# Mutating a minibinder against a FAS1-like dehydratase domain

A negatively charged glutamate on a loop marked the binding site on this target, a FAS1-like dehydratase domain-containing protein from Actinomycetes. Much of the remaining site consisted of nonpolar helix and loop residues.

Target sequence: MTTLEEVVTRARTLIGRWEAEDCGVLTVKEFCRYAAAVGDDAYVARARAREAAGEPVEAPPLFLAAMMSWEDGPGEDALRPDGLAARESPCTQGLPVRQVHGGQSVRLGRIPVAGARITASRAVVSADRKGGRSGAFVLLGVTTRFTSEDGRELMAVDETIVVLDGETAPREAAA

Starting binder, 71 residues in three helices: MSMQERYRRIGRMARARMEEAQRTGELTVGVFAFLNKVLIGLRDALKEYPDDPELRENFEALQRFFKKVFQ

All structures and outcomes here were computed rather than measured, and real binding may differ.

In the starting model, the binder's first helix met that glutamate, target E76. Its second helix ran across the site from target Q104 to R33, and its third lay by target V38 and L62. Every mutation was made in the binder, on the best design so far, called the current lead.

## I to L at position 10 and F to V at position 66

This design was predicted to perform far better than the starting binder. Both new residues kept their partners: binder L10 in helix 1 rested against target E76, and binder V66 in helix 3 against target V38. Binder R6 gained a salt bridge to E76, and binder K67 reached V38. Removing the bulky ring may have let helix 3 settle, although neither mutation was tested alone. This became the current lead.

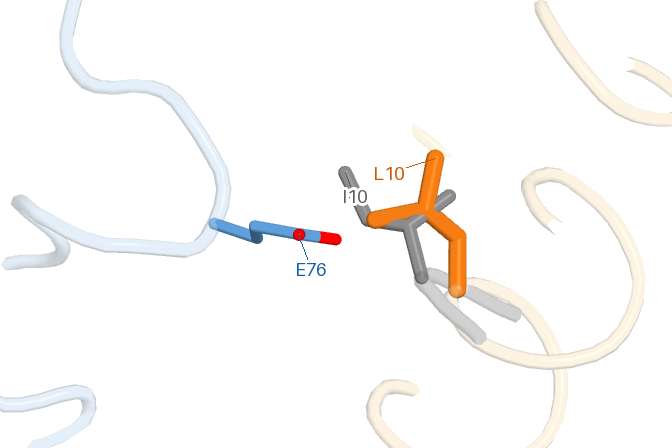
I to L at position 10 beside target E76, with the old side chain gray, the new one orange and the target blue. Here and below, any dashes link polar atoms that lie close in one sampled model; the text goes by what most predictions agree on, which may be fewer bonds.

## R to L at position 17 and F to M at position 32

Introduced into the current lead, this pair produced a predicted loss in binding. Position 17, in helix 1, traded faint contact with target D82 and G83 for faint contact with P81. In helix 2, binder F32 had pressed against target L62 and A65, whereas methionine only grazed A65 and A66. A flexible chain may cover this nonpolar patch less well than a ring.

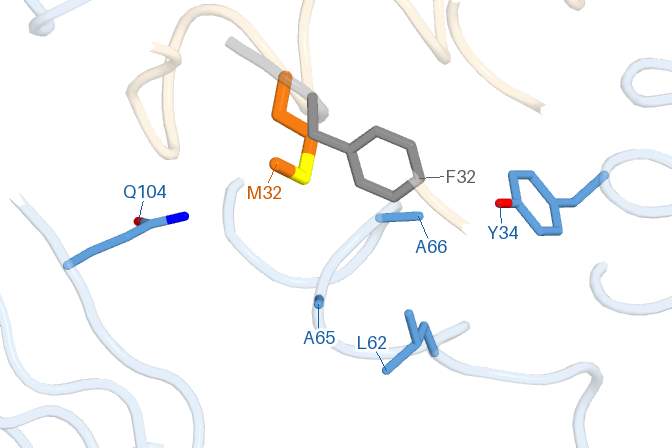
F to M at position 32, with target L62, A65 and A66.

## V to S at position 29 and R to P at position 43

These helix 2 mutations shifted predicted binding sharply for the worse. Binder S29 kept the backbone hydrogen bond to target Q104 and added another, but lost valine's packing against Q104 and V157. Proline gave up arginine's contacts with target A36 and A37, and binder F34 left target L79. Lost nonpolar contact and proline's tendency to disrupt helices could both have contributed.

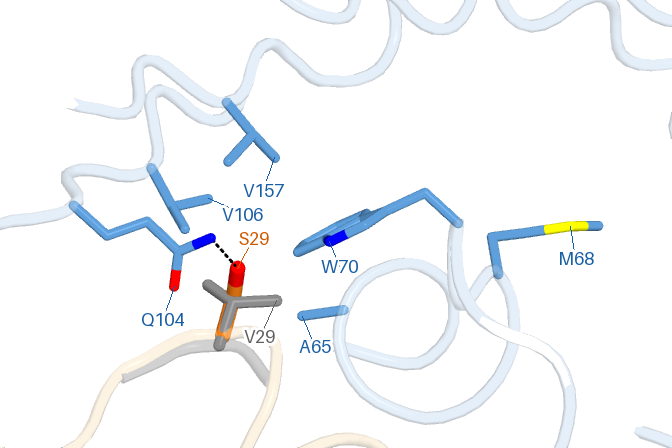
V to S at position 29, with target Q104, V106 and V157.

## R to V at position 9 and A to L at position 33

Modelled binding was greatly diminished in this design. Binder R9 had formed a salt bridge with target E76, which valine cannot do, and binder A33 had lightly brushed target A65, M68 and S69. The mutant could not be placed reliably, so no new contacts explain the loss.

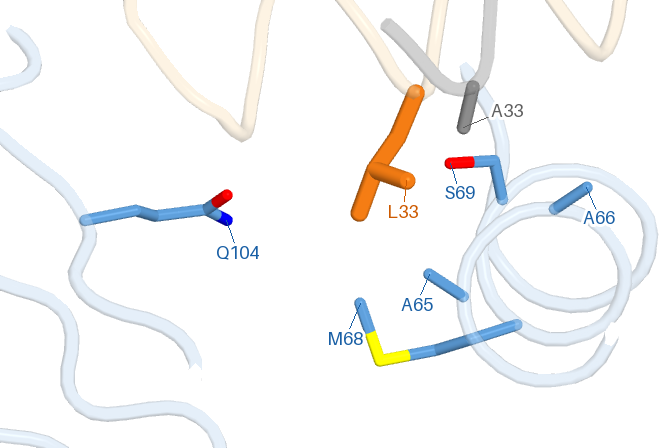
A to L at position 33, with target A65, M68 and S69.

## L to F at position 39

The resulting complex was predicted to bind far less tightly than the current lead. Like leucine, the phenylalanine in helix 2 lay against target A37 and V38, but binder Q63 and V66 lost their packing on V38. The larger ring probably crowded helix 3 away.

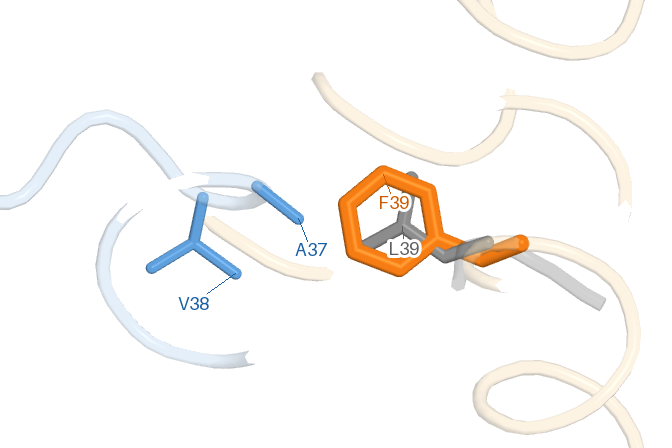
L to F at position 39, with target A37 and V38.

## A to I at position 33

This design performed worse than the current lead in the prediction. Isoleucine turned alanine's glancing touch into firm contact with target M68, and the backbone of binder L27 gained a hydrogen bond to target Q104. These gains do not explain the loss, a reminder that added contacts need not improve a design.

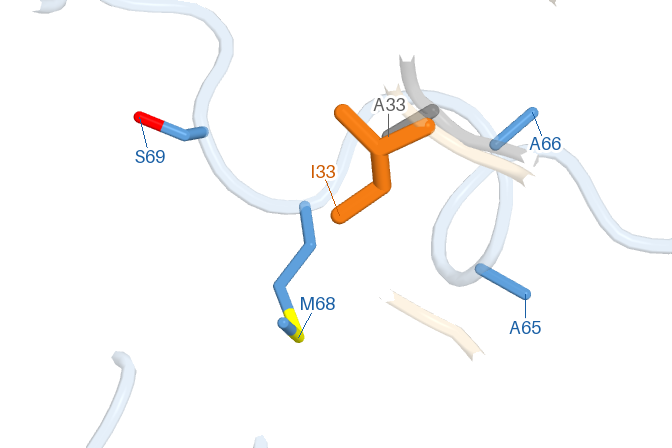
A to I at position 33, with target A65, A66, M68 and S69.

## L to Y at position 10 and Q to V at position 63

Together these produced a large loss in predicted binding. Binder L10 had leaned on target E76, while binder Q63, in helix 3, had touched target V38 and hydrogen-bonded to the A37 backbone. Valine's side chain cannot make that bond, but without a dependable model of the complex, the cause remained uncertain.

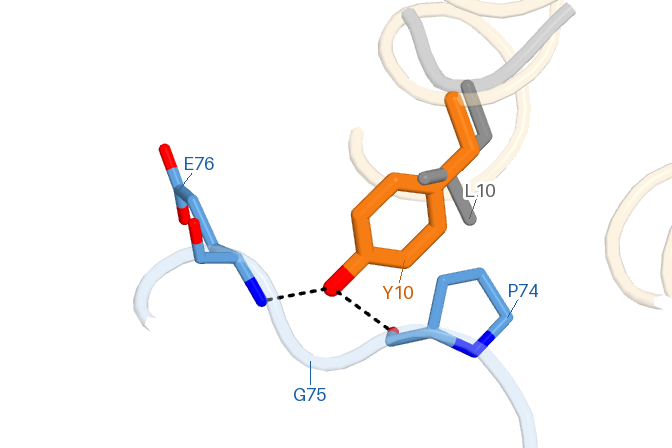
L to Y at position 10, with target P74, G75 and E76.

## L to D at position 10 and F to I at position 32

Placed in the current lead, this pair shifted computed binding unfavorably. Binder D10 lost contact with target E76, plausibly through repulsion between like charges, and binder R6 lost its salt bridge there. Binder I32 only skimmed target A65 and A66, giving up the ring's hold on L62. Binder V66 also left target V38, and new contacts from binder N36 and F70 to target A66 did not compensate.

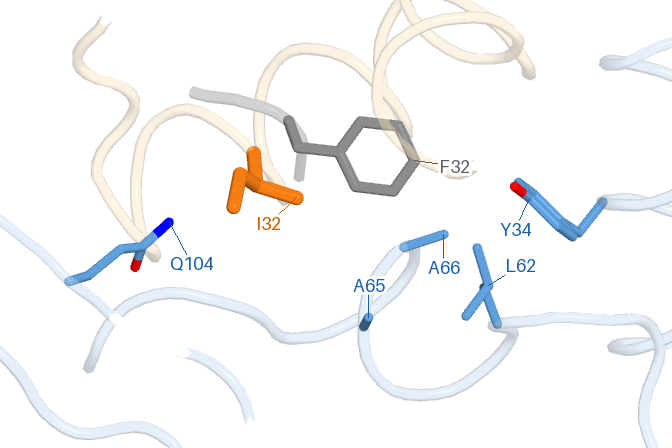
F to I at position 32, with target L62, A65 and A66.

## F to I at position 70

Predicted binding was enhanced in this mutant. Near the end of helix 3, phenylalanine had rested on target L62, whereas isoleucine met V38 and P61. Binder T28 gained contact with target Q104, although binder R6 lost its salt bridge. The smaller, branched side chain may have fitted this nonpolar corner more easily. This design became the current lead.

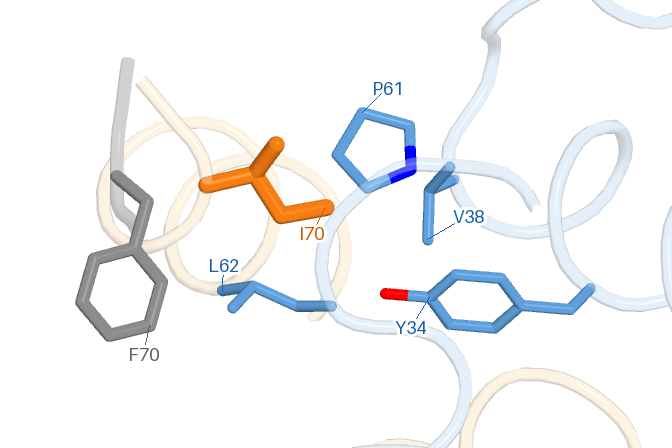
F to I at position 70, with target Y34, V38, P61 and L62.

## R to L at position 43 and V to Y at position 69

This design was expected to bind less tightly than the current lead. Binder L43 lay against target A36 and A37 as arginine had, and binder Y69, in helix 3, scarcely reached target L62, just like valine. The contacts left the loss unexplained.

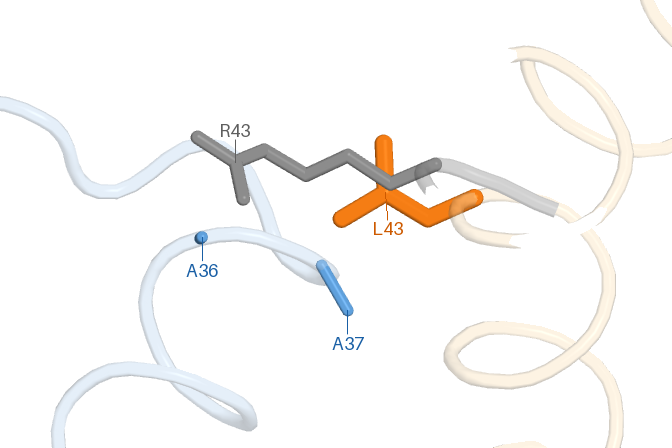
R to L at position 43, with target A36 and A37.

## L to F at position 39, alongside binder I70

In the model, this design performed far worse than the current lead. Position 39 still met target A37 and V38, but binder F32, I40 and Q63 lost their packing against target L62, A37 and V38, respectively. Binder R9 gained a salt bridge to target E76 and binder I70 reached target L62, yet the ring again seemed to displace its neighbors.

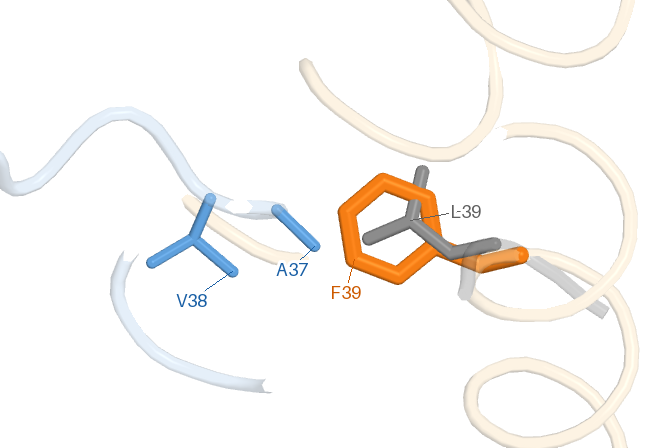
L to F at position 39, beside target A37 and V38.

## R to K at position 6 and A to Y at position 33

These mutations produced a gain in predicted binding. Binder K6, in helix 1, formed a salt bridge with target E76, where arginine had no longer held a stable contact. Binder A33 had only brushed target A65 and A66, but tyrosine spread across M67, M68, S69, D72, G73 and P74 and hydrogen-bonded to the D72 backbone. Binder R17 also gained contact with target L79 and a hydrogen bond to the R80 backbone, while binder T28, V29 and I40 each lost some packing.

A flat ring tipped with a hydroxyl may suit this target loop better than leucine or isoleucine, though tyrosine's contribution was not separated from lysine's. Both were carried forward in the current lead.

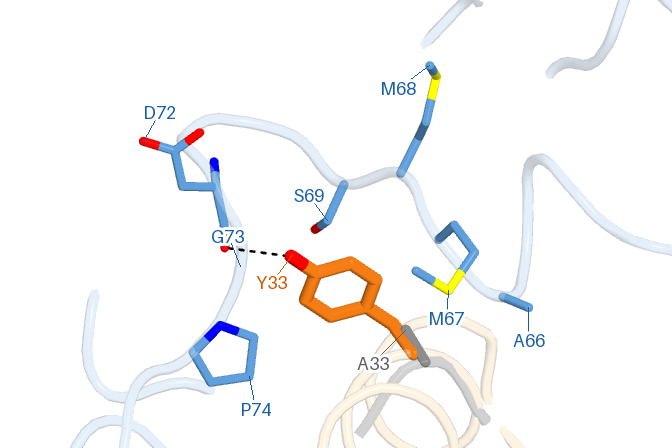
A to Y at position 33, with target M67, M68, S69, D72, G73 and P74.

## V to T at position 29 and Q to M at position 63

This pair moved predicted binding strongly in the unfavorable direction. Threonine put a hydroxyl where valine had packed against target Q104 and V157, and methionine lacked glutamine's amide for bonding to the target A37 backbone. Either could have mattered, but no trustworthy arrangement of the complex emerged.

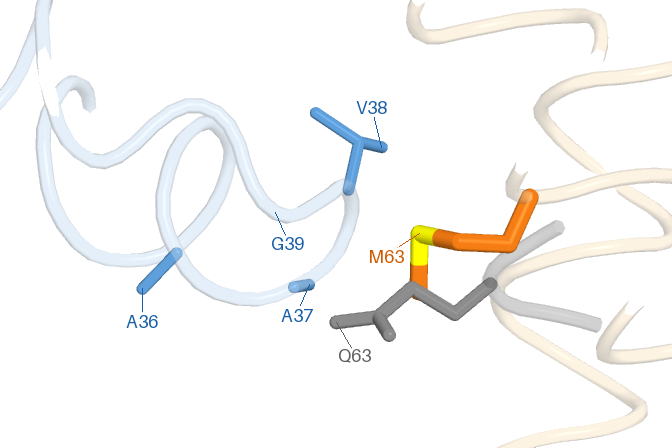
Q to M at position 63, with target A36, A37, V38 and G39.

## L to F at position 39, alongside binder K6 and Y33

Computed binding was greatly diminished. Leucine had sat against target A37 and V38, and this time the mutant's position on the target was uncertain. Large losses in three backgrounds suggested that there was little room for a ring here.

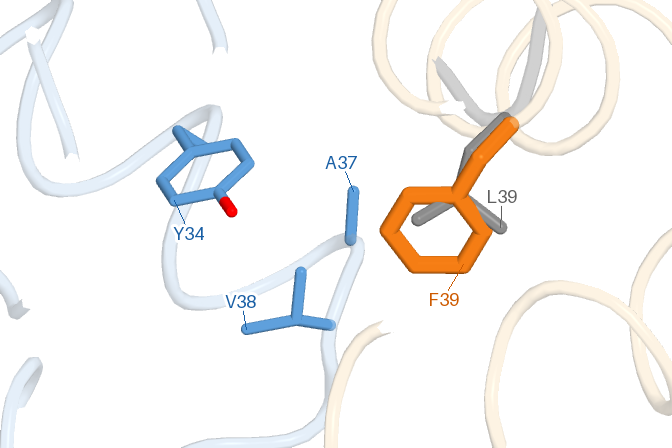
L to F at position 39, laid onto the earlier design's pose, with target Y34, A37 and V38.

## R to L at position 17

This complex was predicted to bind less tightly than the current lead. Leucine touched target P81 but gave up arginine's contact with L79 and hydrogen bond to the R80 backbone. Binder Y33 lost its bond to target D72 and contact with G73, and binder T28 left target H101. Arginine's reach and hydrogen-bonding tip probably helped seat the binder against this loop.

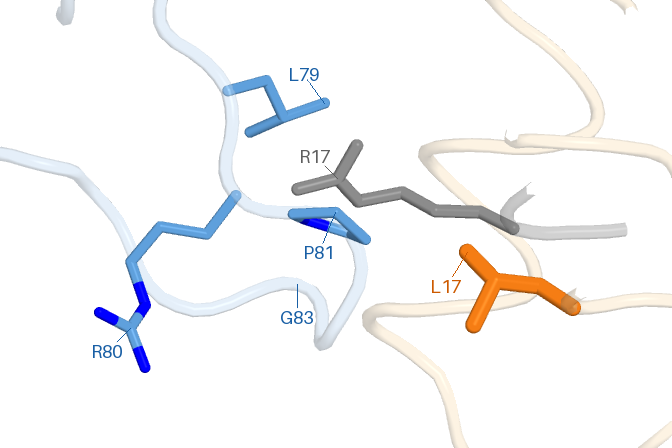
R to L at position 17, with target L79, R80, P81 and G83.

## M to K at position 1 and I to F at position 70

This design was predicted to perform far worse than the current lead. Neither residue at the binder's N-terminus engaged the target steadily. Binder F70 touched target Y34, V38 and P61 as well as isoleucine's partner, L62. However, binder R17 lost target L79 and R80, and binder Y33 lost target P74. The ring may have tilted the binder away from that loop, consistent with the earlier preference for isoleucine, although an effect of lysine was not excluded.

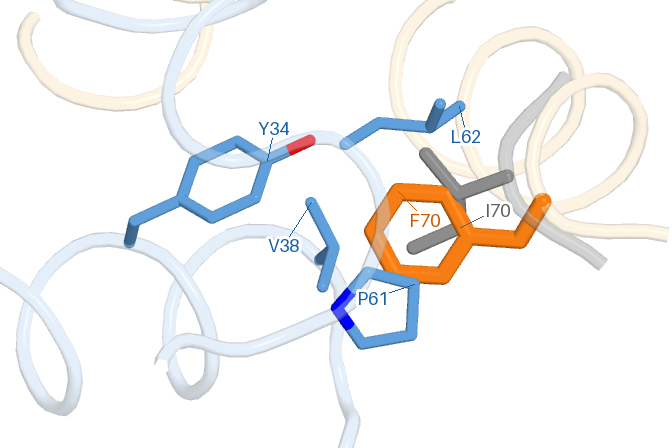
I to F at position 70, with target Y34, V38, P61 and L62.

## The final design and what the target wants

The best design, predicted to bind far better than the start, carried R to K at position 6, I to L at position 10, A to Y at position 33, F to V at position 66 and F to I at position 70.

Final sequence: MSMQEKYRRLGRMARARMEEAQRTGELTVGVFYFLNKVLIGLRDALKEYPDDPELRENFEALQRFVKKVIQ

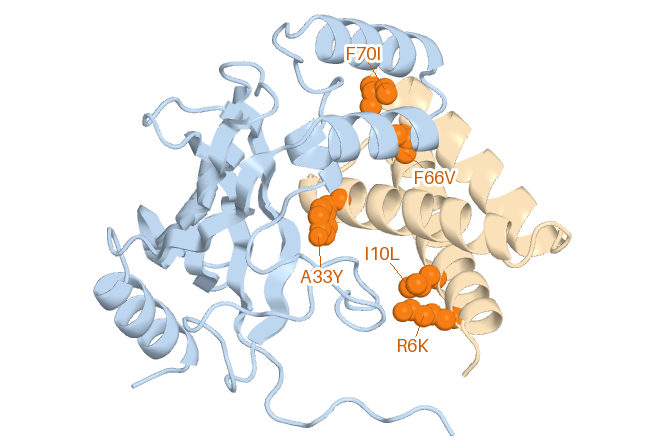
The final complex, with the target pale blue, the binder pale orange and side chains that differ from the start as orange spheres.

The predictions favored a closely fitted nonpolar face on binder helix 2: valine at 29 against target Q104 and V157, phenylalanine at 32 against target L62 and A65, and leucine at 39 against target A37 and V38. On helix 3 they favored compact, branched side chains, with isoleucine at 70 and, tested only together with leucine at 10, valine at 66.

Around that face, the favored designs offered polar partners. Binder K6 paired with target E76, while binder R17, Y33 and Q63 hydrogen-bonded to the target backbone, and binder R43 was retained beside target A36 and A37. Of these residues, only R17 had its value tested in isolation.

The predictions argued most directly against phenylalanine at 39 or 70, isoleucine at 33 and leucine at 17. Paired mutations also cautioned against an acid at 10, a polar residue at 29, proline at 43, and removing the ring at 32 or the amide at 63.